# An antibody Fv against a probable cobalt-precorrin-6B C(15)-methyltransferase

Target, the probable decarboxylating cobalt-precorrin-6B C(15)-methyltransferase from Methanosarcinales: MSEIVSVSGGPTKPEIIAVSLSKLGLQDGDRFADVGCGTGSVSIEAARIARNLTIYAIDARKEALLATEANFKSFGIENARVLAGEASELLGSGGSIDSIDCAFVGGTKNIDAILEKLVEKKTRSIVVNAVRIETVVRTIEAMKKLGIFDEVVHISVSRSAPIAGETMFKPENPVYIVVGKKQA

Starting Fv, numbered sequentially along each chain: VH: EVQLVESGGGLVQPGGSLRLSCAASGFTLSFNNMHWVRQAPGKGLEWVASIRPYFDYTSYADSVKGRFTISADTSKNTAYLQMNSLRAEDTAVYYCARLGGPKGEHIVFTFGTGFAYWGQGTLVTVSS VL: DIQMTQSPSSLSASVGDRVTITCRASQSIYRYFAWYQQKPGKAPKLLIYSADKLESGVPSRFSGSRSGTDFTLTISSLQPEDFATYYCQQSRKPPYTFGQGTKVEIK

Here is the predicted structure of the unmutated complex.
């Protein structure tokens, strides 16, 4: 009977998490940033598929930070730090974050600055989840400018729901998964 | 180096008031936590109150709720315990304590810690 | 409230003995659990956090373990400086309750 403590907007959907983490290519021992962590659901699932992660969960919203804390406690997440503030500032020089191997970005405010800081930290793999076309285009352009753009994946999910004792599919909002990789 | 220094203990009559201070150094209180733990003479440890200034969050043991108020002045990096309507059973050494973890600003939570830092304690005696 | 039941309340042992102290939580606290040592006139000292992780500077003769809601502190070879009172504590949710303590006396 595991339940996720929710925040406004709810947790990232399981299919979106699965594809996002697949594109990240997490390895055991990675230093993982969850930017705009919300409920912490992406980090929780990351910890299930890779061992010995160092997790940095970042959000500016107090409700999100408290929800992430509660959910990490419920799922026994260890070796995690929850950070309050705007991600590009926290990823900057002199911050509490040494280096990042992989990053998931669910909060796209200041996306240009966030991507610049992640590249400065020599991040191997970055995934950005976006729903607005303008954000997707801006993210693609920023990644190309930084020399890290890899691909975009468009995900549309329809989920079963009951109707009059029978089943129908209820579509969910599509998500664009923008993938950046450090070049060799 | 993290240091916690309590002050403000002393002798007070039942029904009286006293304010304890916990001066912190080596970390920024505004993003962190502070706890008061007391120990009556010859007795065990009793958690009293907690504050997390970033979240405006306080919590209290039932034995002190309504009588004690924990607060923080983040500009002075100091936590306080205002104790009102004091009773004989409030007689104890009062410690301030902080969870372990990094000293960095903006880290509001680090998992897998206990009370790693303690002050020296300050004695409060409630007696006629 | 989460109750922490510690046993024994006291024990006597000789230098070199293996000493075991137990603590039971009244409900699930996962690994939000710590052991403390306190010597007379001193503040408590953190020994074990996260149920089984040794705090920096604590001798390796101390260890912790967990089975469900049962927690154990073991001193593998008791030393004269281990004379103290030991407390368990849960940190899952307020009130952050302590066990009543175990006084360890060296014979």
């Amino acid at each position: 009977m595991s339940e996720i403590v929710s925040v406004s907007g709810g947790p990232t959907k399981p299919e979106i998490i699965a594809v996002s983490l697949s594109k990240l290519g997490l390895q055991d021992g990675d230093r993982f940033a969850d930017v705009g962590c919300g409920t912490g659901s992406v980090s929780i699932e990351a910890a299930r598929i890779a061992r010995n992660l160092t997790i940095y969960a970042i959000d500016a919203r107090k409700e999100a930070l408290l929800a992430t804390e509660a959910n990490f406690k419920s799922f026994g997440i260890e070796n995690a730090r929850v950070l309050a503030g705007e991600a590009s500032e926290l990823l900057g020089s002199g911050g509490s974050i040494d280096s990042i191997d992989c990053a998931f970005v669910g909060g796209t405010k200041n996306i240009d600055a966030i991507l610049e800081k992640l590249v400065e930290k020599k991040t191997r793999s970055i995934v950005v989840n976006a729903v607005r076309i303008e954000t997707v285009v801006r993210t693609i352009e920023a990644m190309k400018k930084l020399g890290i753009f890899d691909e975009v994946v468009h995900i549309s999910v329809s989920r079963s729901a009951p109707i009059a004792g029978e089943t129908m599919f209820k579509p969910e909002n599509p998500v664009y998964i923008v993938v950046g990789k450090k070049q060799a | 180096e993290v240091q916690l220094v309590e002050s403000g203990g002393g002798l007070v009559q039942p029904g009286g008031s006293l304010r304890l201070s916990c001066a912190a150094s080596g970390f920024t209180l505004s993003f962190n936590n502070m706890h008061w733990v007391r120990q009556a003479p010859g007795k065990g440890l009793e958690w009293v109150a907690s504050i997390r200034p970033y979240f405006d969050y306080t919590s209290y043991a039932d034995s002190v709720k309504g009588r004690f108020t924990i607060s923080a002045d983040t500009s002075k990096n100091t936590a306080y315990l205002q104790m009102n309507s004091l009773r004989a059973e409030d007689t104890a050494v009062y410690y301030c304590a902080r969870l372990g973890g990094p000293k960095g600003e903006h880290i509001v939570f680090t998992f897998g810690t206990g009370f790693a830092y303690w002050g020296q304690g300050t004695l409060v005696t409630v007696s006629s | 409230d989460i109750q922490m039941t510690q046993s024994p309340s006291s024990l006597s042992a000789s230098v070199g003995d293996r000493v075991t102290i137990t603590c039971r939580a009244s409900q699930s606290i996962y690994r939000y659990f710590a052991w403390y040592q306190q010597k007379p006139g001193k503040a408590p000292k953190l020994l074990i956090y996260s149920a089984d992780k040794l705090e920096s500077g604590v001798p390796s003769r101390f260890s912790g373990s967990r089975s469900g809601t049962d927690f154990t502190l073991t001193i593998s070879s008791l030393q004269p400086e281990d004379f103290a009172t030991y407390y368990c504590q849960q940190s899952r949710k307020p009130p952050y309750t302590f066990g009543q303590g175990t006084k360890v006396e060296i014979k």

All structures and effects described here come from computation, and none has been checked by experiment.

## CDR-H2 and the edges of the site

The first variant changes VH Tyr54 to Trp, and predicted affinity is lower. (Binder residues carry VH or VL; all others are the target's.) The indole keeps the backbone hydrogen bond to Lys62, still packs on Lys62 and Ala84, and also reaches Leu65. Next door, however, VH Phe55 loses Lys62, so the larger ring may gain its contact at a neighbour's expense.

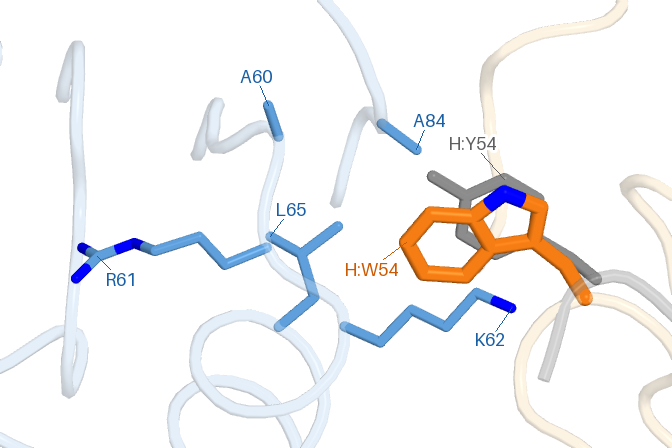
VH Tyr54 to Trp near target Lys62, Leu65 and Ala84, with the old side chain gray, the new one orange and the target blue. These views use one predicted model apiece and draw its polar contacts as dashes; only those that persist from model to model count as bonds in the text.

Combining VH Tyr54 to Gln, VH Pro102 to Lys, VH Phe111 to Met and VL Lys53 to Trp is predicted to be severely damaging. VH Gln54 only grazes Lys62 and Ala84, and VH Lys102 abandons the proline's packing on Arg81. VH Met111 preserves the phenylalanine's contacts, and VL position 53 has no stable contact either way. The first two mutations are the likelier culprits, though neither is isolated.

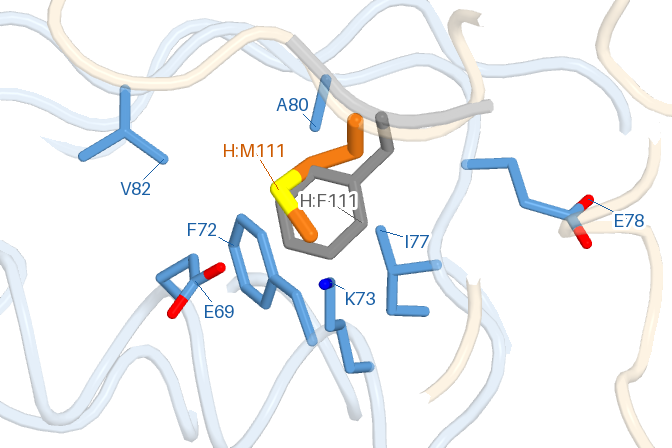
VH Phe111 to Met among target Glu69, Phe72, Lys73, Glu78 and Ala80.

With VL Tyr30 to His alone, the modelled interaction gets stronger. The tyrosine merely brushes Lys73 and Ser74, whereas histidine hydrogen-bonds to the Ser74 backbone and packs on Gly76. VL Arg92 also settles against Lys73. A compact polar ring seems to suit the exposed backbone where this helix ends. This variant becomes the template for further mutations.

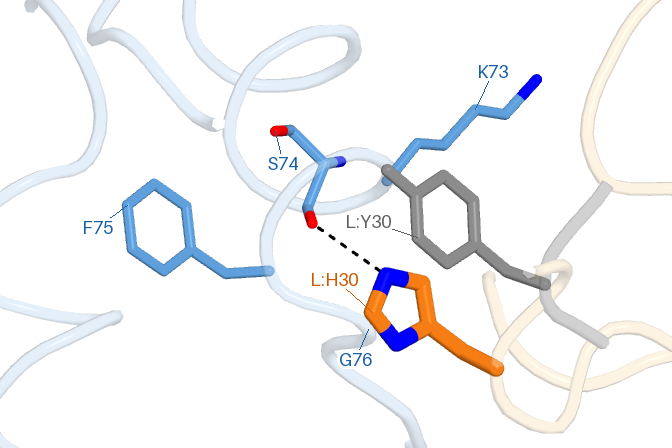
VL Tyr30 to His beside target Lys73, Ser74, Phe75 and Gly76.

## CDR-H3 along the target strand

A variant with VH Gly104 to Ala, VH Ile107 to Leu, VH Phe109 to Leu and VL Ser50 to Pro is expected to be a weaker binder. VH Leu107 holds Arg81 and Leu83 but loses Ser96, as does VH Glu105. VH Leu109 keeps its backbone pairing with Val82 but no longer reaches Lys73, which VL Arg92 also releases. The alanine and proline add almost nothing, so several small losses probably go uncompensated.

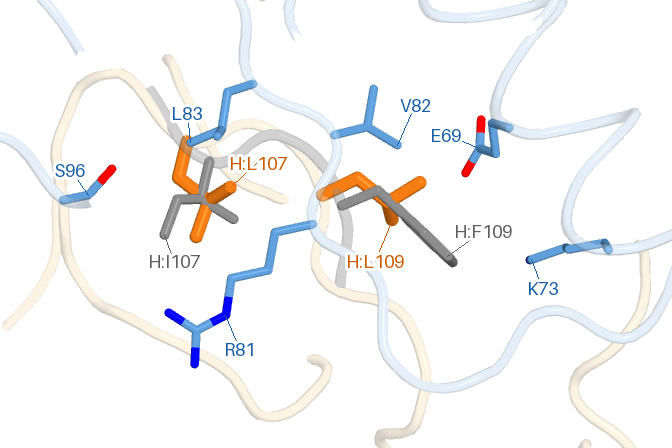
VH Phe109 to Leu and VH Ile107 to Leu, with target Glu69, Lys73, Arg81, Val82, Leu83 and Ser96.

VH Gly104 to Asp together with VL Tyr32 to Phe leaves predicted affinity about the same. The aspartate gains a hydrogen bond to Ser96, while VH Glu105 loses its own and VH His106 loses one to Ala84. Lacking the hydroxyl, VL Phe32 cannot bond to the Phe72 and Ile77 backbones, but still packs on Lys73 and Gly76. The template stays as it is.

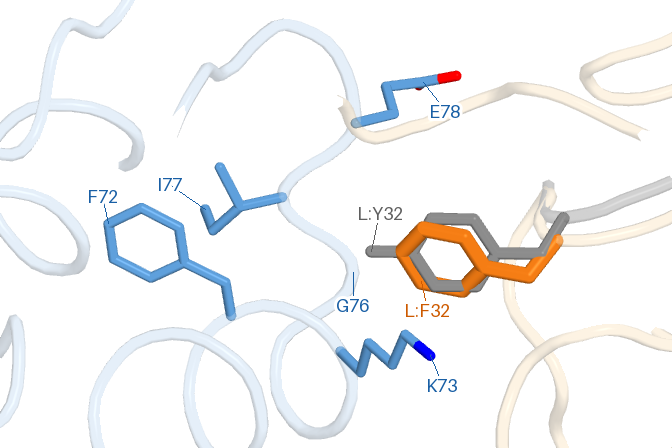
VL Tyr32 to Phe near target Phe72, Lys73, Gly76 and Ile77.

The set VH Arg52 to His, VH Val108 to Tyr, VH Phe109 to Ile and VL Ser50 to Arg is predicted to be tolerated, without gain. That is surprising: the VH Arg52 salt bridge to Glu69 disappears, VH positions 108 and 111 lose their backbone bonds to Val82 and Ala80, and VH Ile109 misses Lys73. Compensation may come from VL Arg50, which bonds to Asn79 and the Glu78 backbone, and from VH Tyr57, which now engages Leu66 and Glu69. The mutations are not kept.

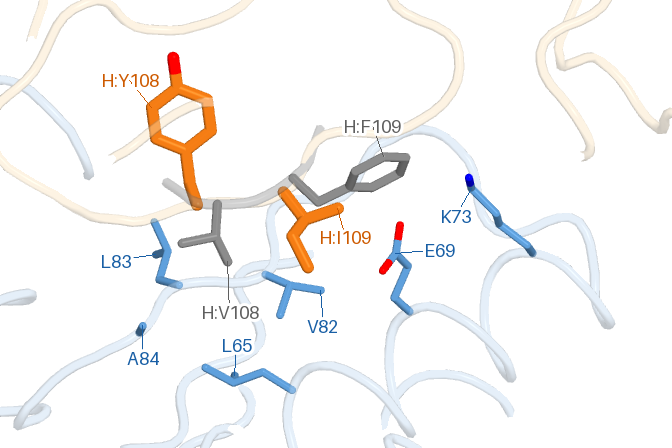
VH Phe109 to Ile and VH Val108 to Tyr, with target Glu69, Lys73, Val82, Leu83 and Ala84.

## Around target Lys73

VL Ser91 to Gln makes no real difference to predicted affinity and is left behind. Both residues hardly reach Lys73. VH Phe111 trades Glu69 and Phe72 for Ile77, Glu78 and Asn79, apparently an even exchange.

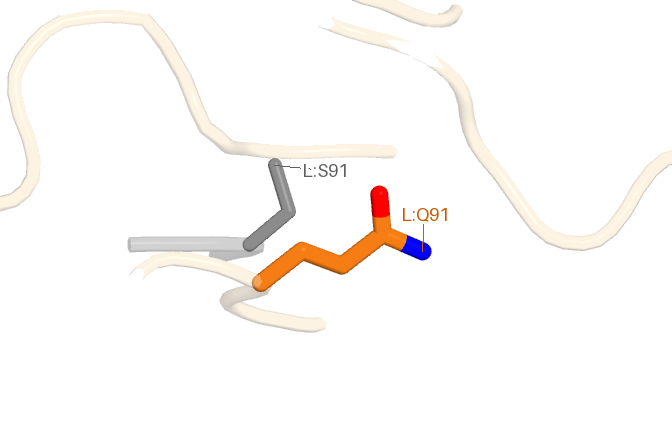
VL Ser91 to Gln, with no target residue near enough to draw.

Pairing VH Phe111 to Leu with VL Tyr32 to Phe is predicted to be advantageous. Leucine gives up Glu69 and Val82 but retains Phe72, Lys73 and the backbone bond to Ala80. VL Phe32 again loses the hydroxyl's bonds, while VL Ser50 gains a hydrogen bond to Glu78 and VL Ser91 a backbone bond to Lys73. Trimming these side chains may let VL sit more snugly, although neither mutation is tested alone. Both enter the template.

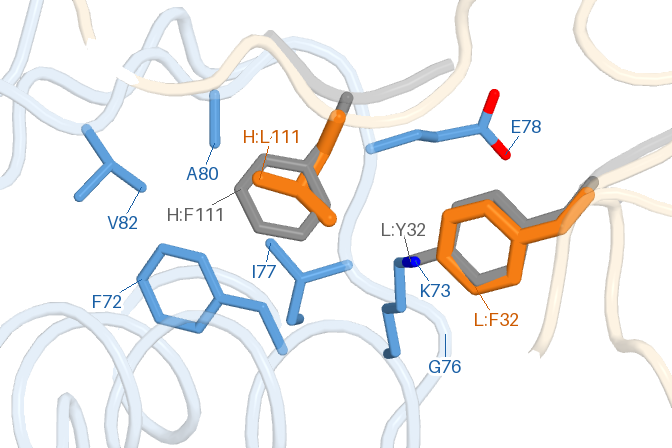
VH Phe111 to Leu and VL Tyr32 to Phe, with target Phe72, Lys73, Gly76, Ile77 and Ala80.

For VL Arg92 to Phe, the modelled interaction is essentially unchanged. The ring packs on Lys73 as arginine does, and an added backbone hydrogen bond there brings no evident benefit. The template keeps arginine.

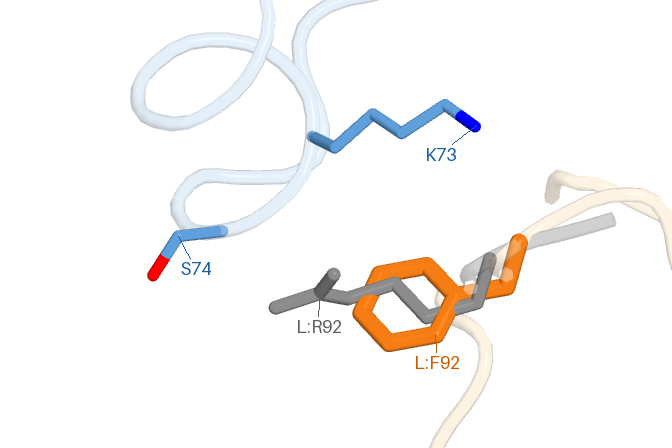
VL Arg92 to Phe beside target Lys73 and Ser74.

Predicted affinity is much lower with VH His106 to Val, VH Val108 to Tyr, VL Phe32 to Ile and VL Ser91 to Tyr. CDR-H3 loses its backbone bonds to Ala84, Val82 and Ala80, at VH positions 106, 108 and 111 respectively. VL Ile32 loses Gly76, and VL Tyr91 the bond to Lys73. The tyrosine at VH 108 also appears in a tolerated variant, so the drop more likely reflects strand pairing and VL contacts failing together.

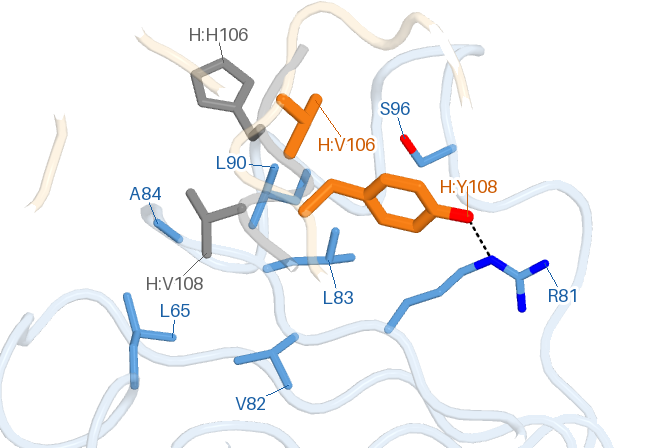
VH His106 to Val and VH Val108 to Tyr along target Arg81, Val82, Leu83, Ala84 and Leu90.

The modelled interaction gets far weaker with VH Arg52 to Phe, VH Phe109 to Ser, VL Arg31 to Val and VL Phe32 to Ile. Removing the arginines breaks the salt bridges to Glu69 and Glu78. VH Ser109 hydrogen-bonds to Glu69 but cannot cover Lys73, and VL Ile32 scarcely meets Lys73 or Gly76. VL Ser50 and VL Ser91 lose their bonds too. Stripping both charge pairing and aromatic packing plausibly explains the result.

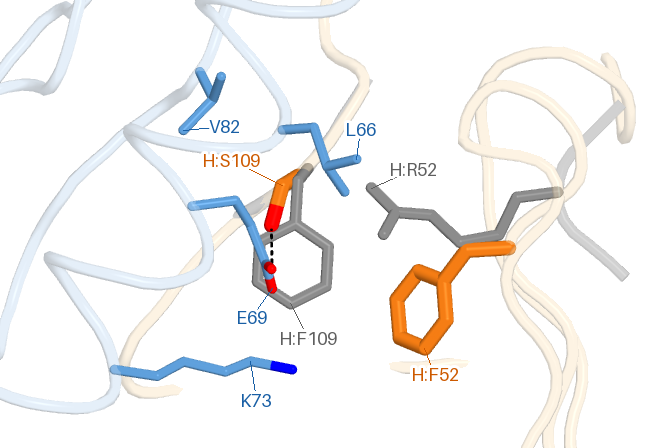
VH Phe109 to Ser and VH Arg52 to Phe, with target Leu66, Glu69, Lys73 and Val82.

## The Ala84 and Lys73 ends of the site

A variant carrying VH Phe31 to Arg, VH Tyr57 to Leu, VH Gly104 to Asp and VH His106 to Tyr is expected to be a stronger binder. Two previously idle positions engage: VH Arg31 bonds to the Ala84 backbone, and VH Leu57 packs on Leu66. VH Asp104 packs on Gly95 and bonds to both the side chain and backbone of Ser96. VH Tyr106 keeps the backbone pairing with Ala84 and the packing on Leu90, adding Leu83 and a hydrogen bond to Glu89. The gain probably comes from widening the interface around an intact core, but no single mutation can be credited. All four join the template.

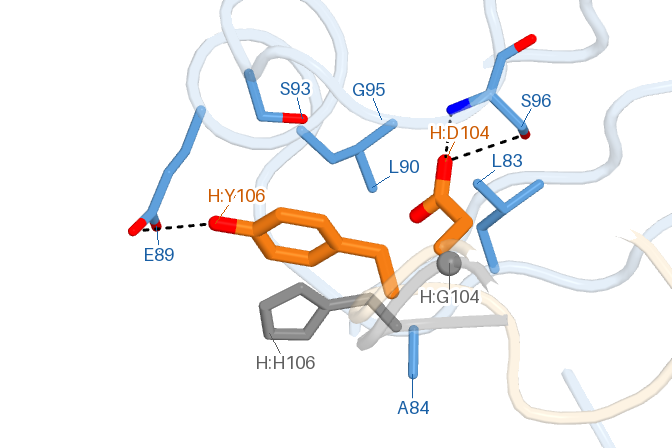
VH His106 to Tyr and VH Gly104 to Asp, with target Leu83, Ala84, Glu89, Leu90, Gly95 and Ser96.

On this template, VL Arg92 to Phe is predicted to be tolerated, again with no improvement. Either residue packs on Lys73 and makes a hydrogen bond there involving backbone, suggesting that charge matters little at this position. Arginine stays.

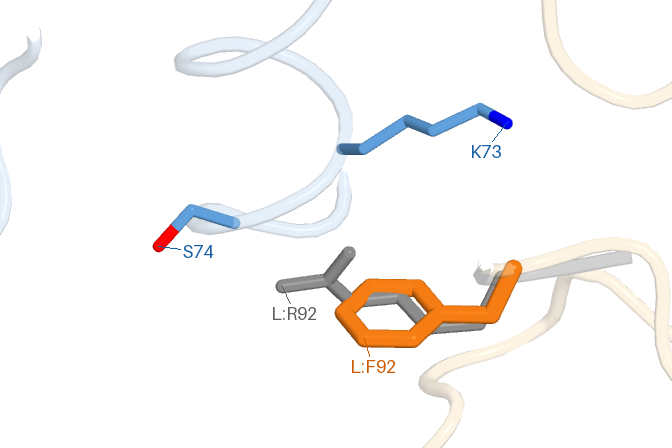
VL Arg92 to Phe next to target Lys73 and Ser74.

Introducing VH Arg31 to Phe, VH Tyr106 to Arg, VH Leu111 to Arg and VL Arg92 to Lys is predicted to be highly damaging. VH Phe31 loses Ala84, VH Arg106 loses Leu83 and Glu89, and VL Lys92 stops packing on Lys73. VH Arg111 leaves Phe72 and Ala80 for Glu78, breaking its backbone bond. A charged side chain probably fits that nonpolar spot poorly, though the other losses may matter as much.

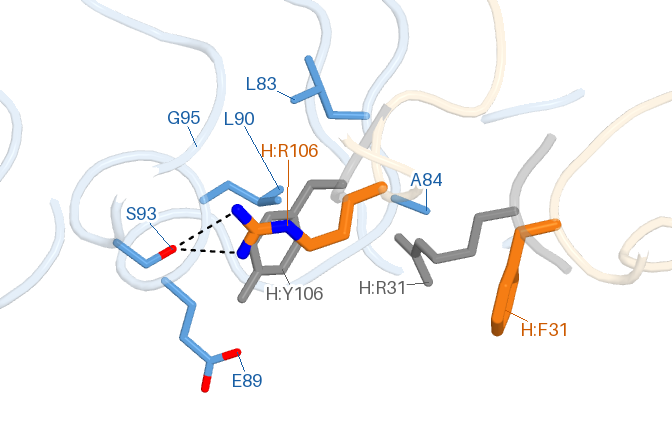
VH Tyr106 to Arg and VH Arg31 to Phe, with target Leu83, Ala84, Glu89 and Leu90.

## What the target asks of a binder

The best design carries VH Arg31, Leu57, Asp104, Tyr106 and Leu111, with VL His30 and Phe32. Its interface is modelled with confidence, and its predicted affinity is far higher than at the start.

Final sequence: VH: EVQLVESGGGLVQPGGSLRLSCAASGFTLSRNNMHWVRQAPGKGLEWVASIRPYFDLTSYADSVKGRFTISADTSKNTAYLQMNSLRAEDTAVYYCARLGGPKDEYIVFTLGTGFAYWGQGTLVTVSS VL: DIQMTQSPSSLSASVGDRVTITCRASQSIHRFFAWYQQKPGKAPKLLIYSADKLESGVPSRFSGSRSGTDFTLTISSLQPEDFATYYCQQSRKPPYTFGQGTKVEIK

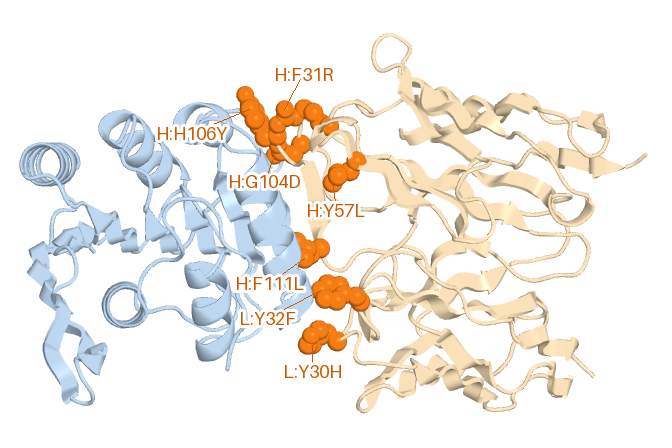
The final complex, with the target pale blue, the binder pale orange and side chains that differ from the start as orange spheres.

The predictions favor a CDR-H3 that pairs backbone to backbone with target Ala80, Val82 and Ala84, using Tyr at VH 106, Val at 108, Phe at 109 and a nonpolar residue such as Leu at 111. VH Tyr54, Phe55 and Leu57 cover the target helix from Lys62 to Leu66, while VH Arg52 and VL Arg31 complement Glu69 and Glu78. At the edges, the models favor polar groups that reach target backbone: VL His30 most clearly, and VH Arg31 and Asp104 as part of a group. VL 32 appears to want an aromatic ring against Lys73 and Gly76, whereas VL 92 accepts Arg or Phe.

The predictions argue against Trp at VH 54. Less directly, since these mutations come in combinations, they disfavor Arg at VH 111, Ile at VL 32, and giving up strand pairing or salt bridges without new contacts to replace them.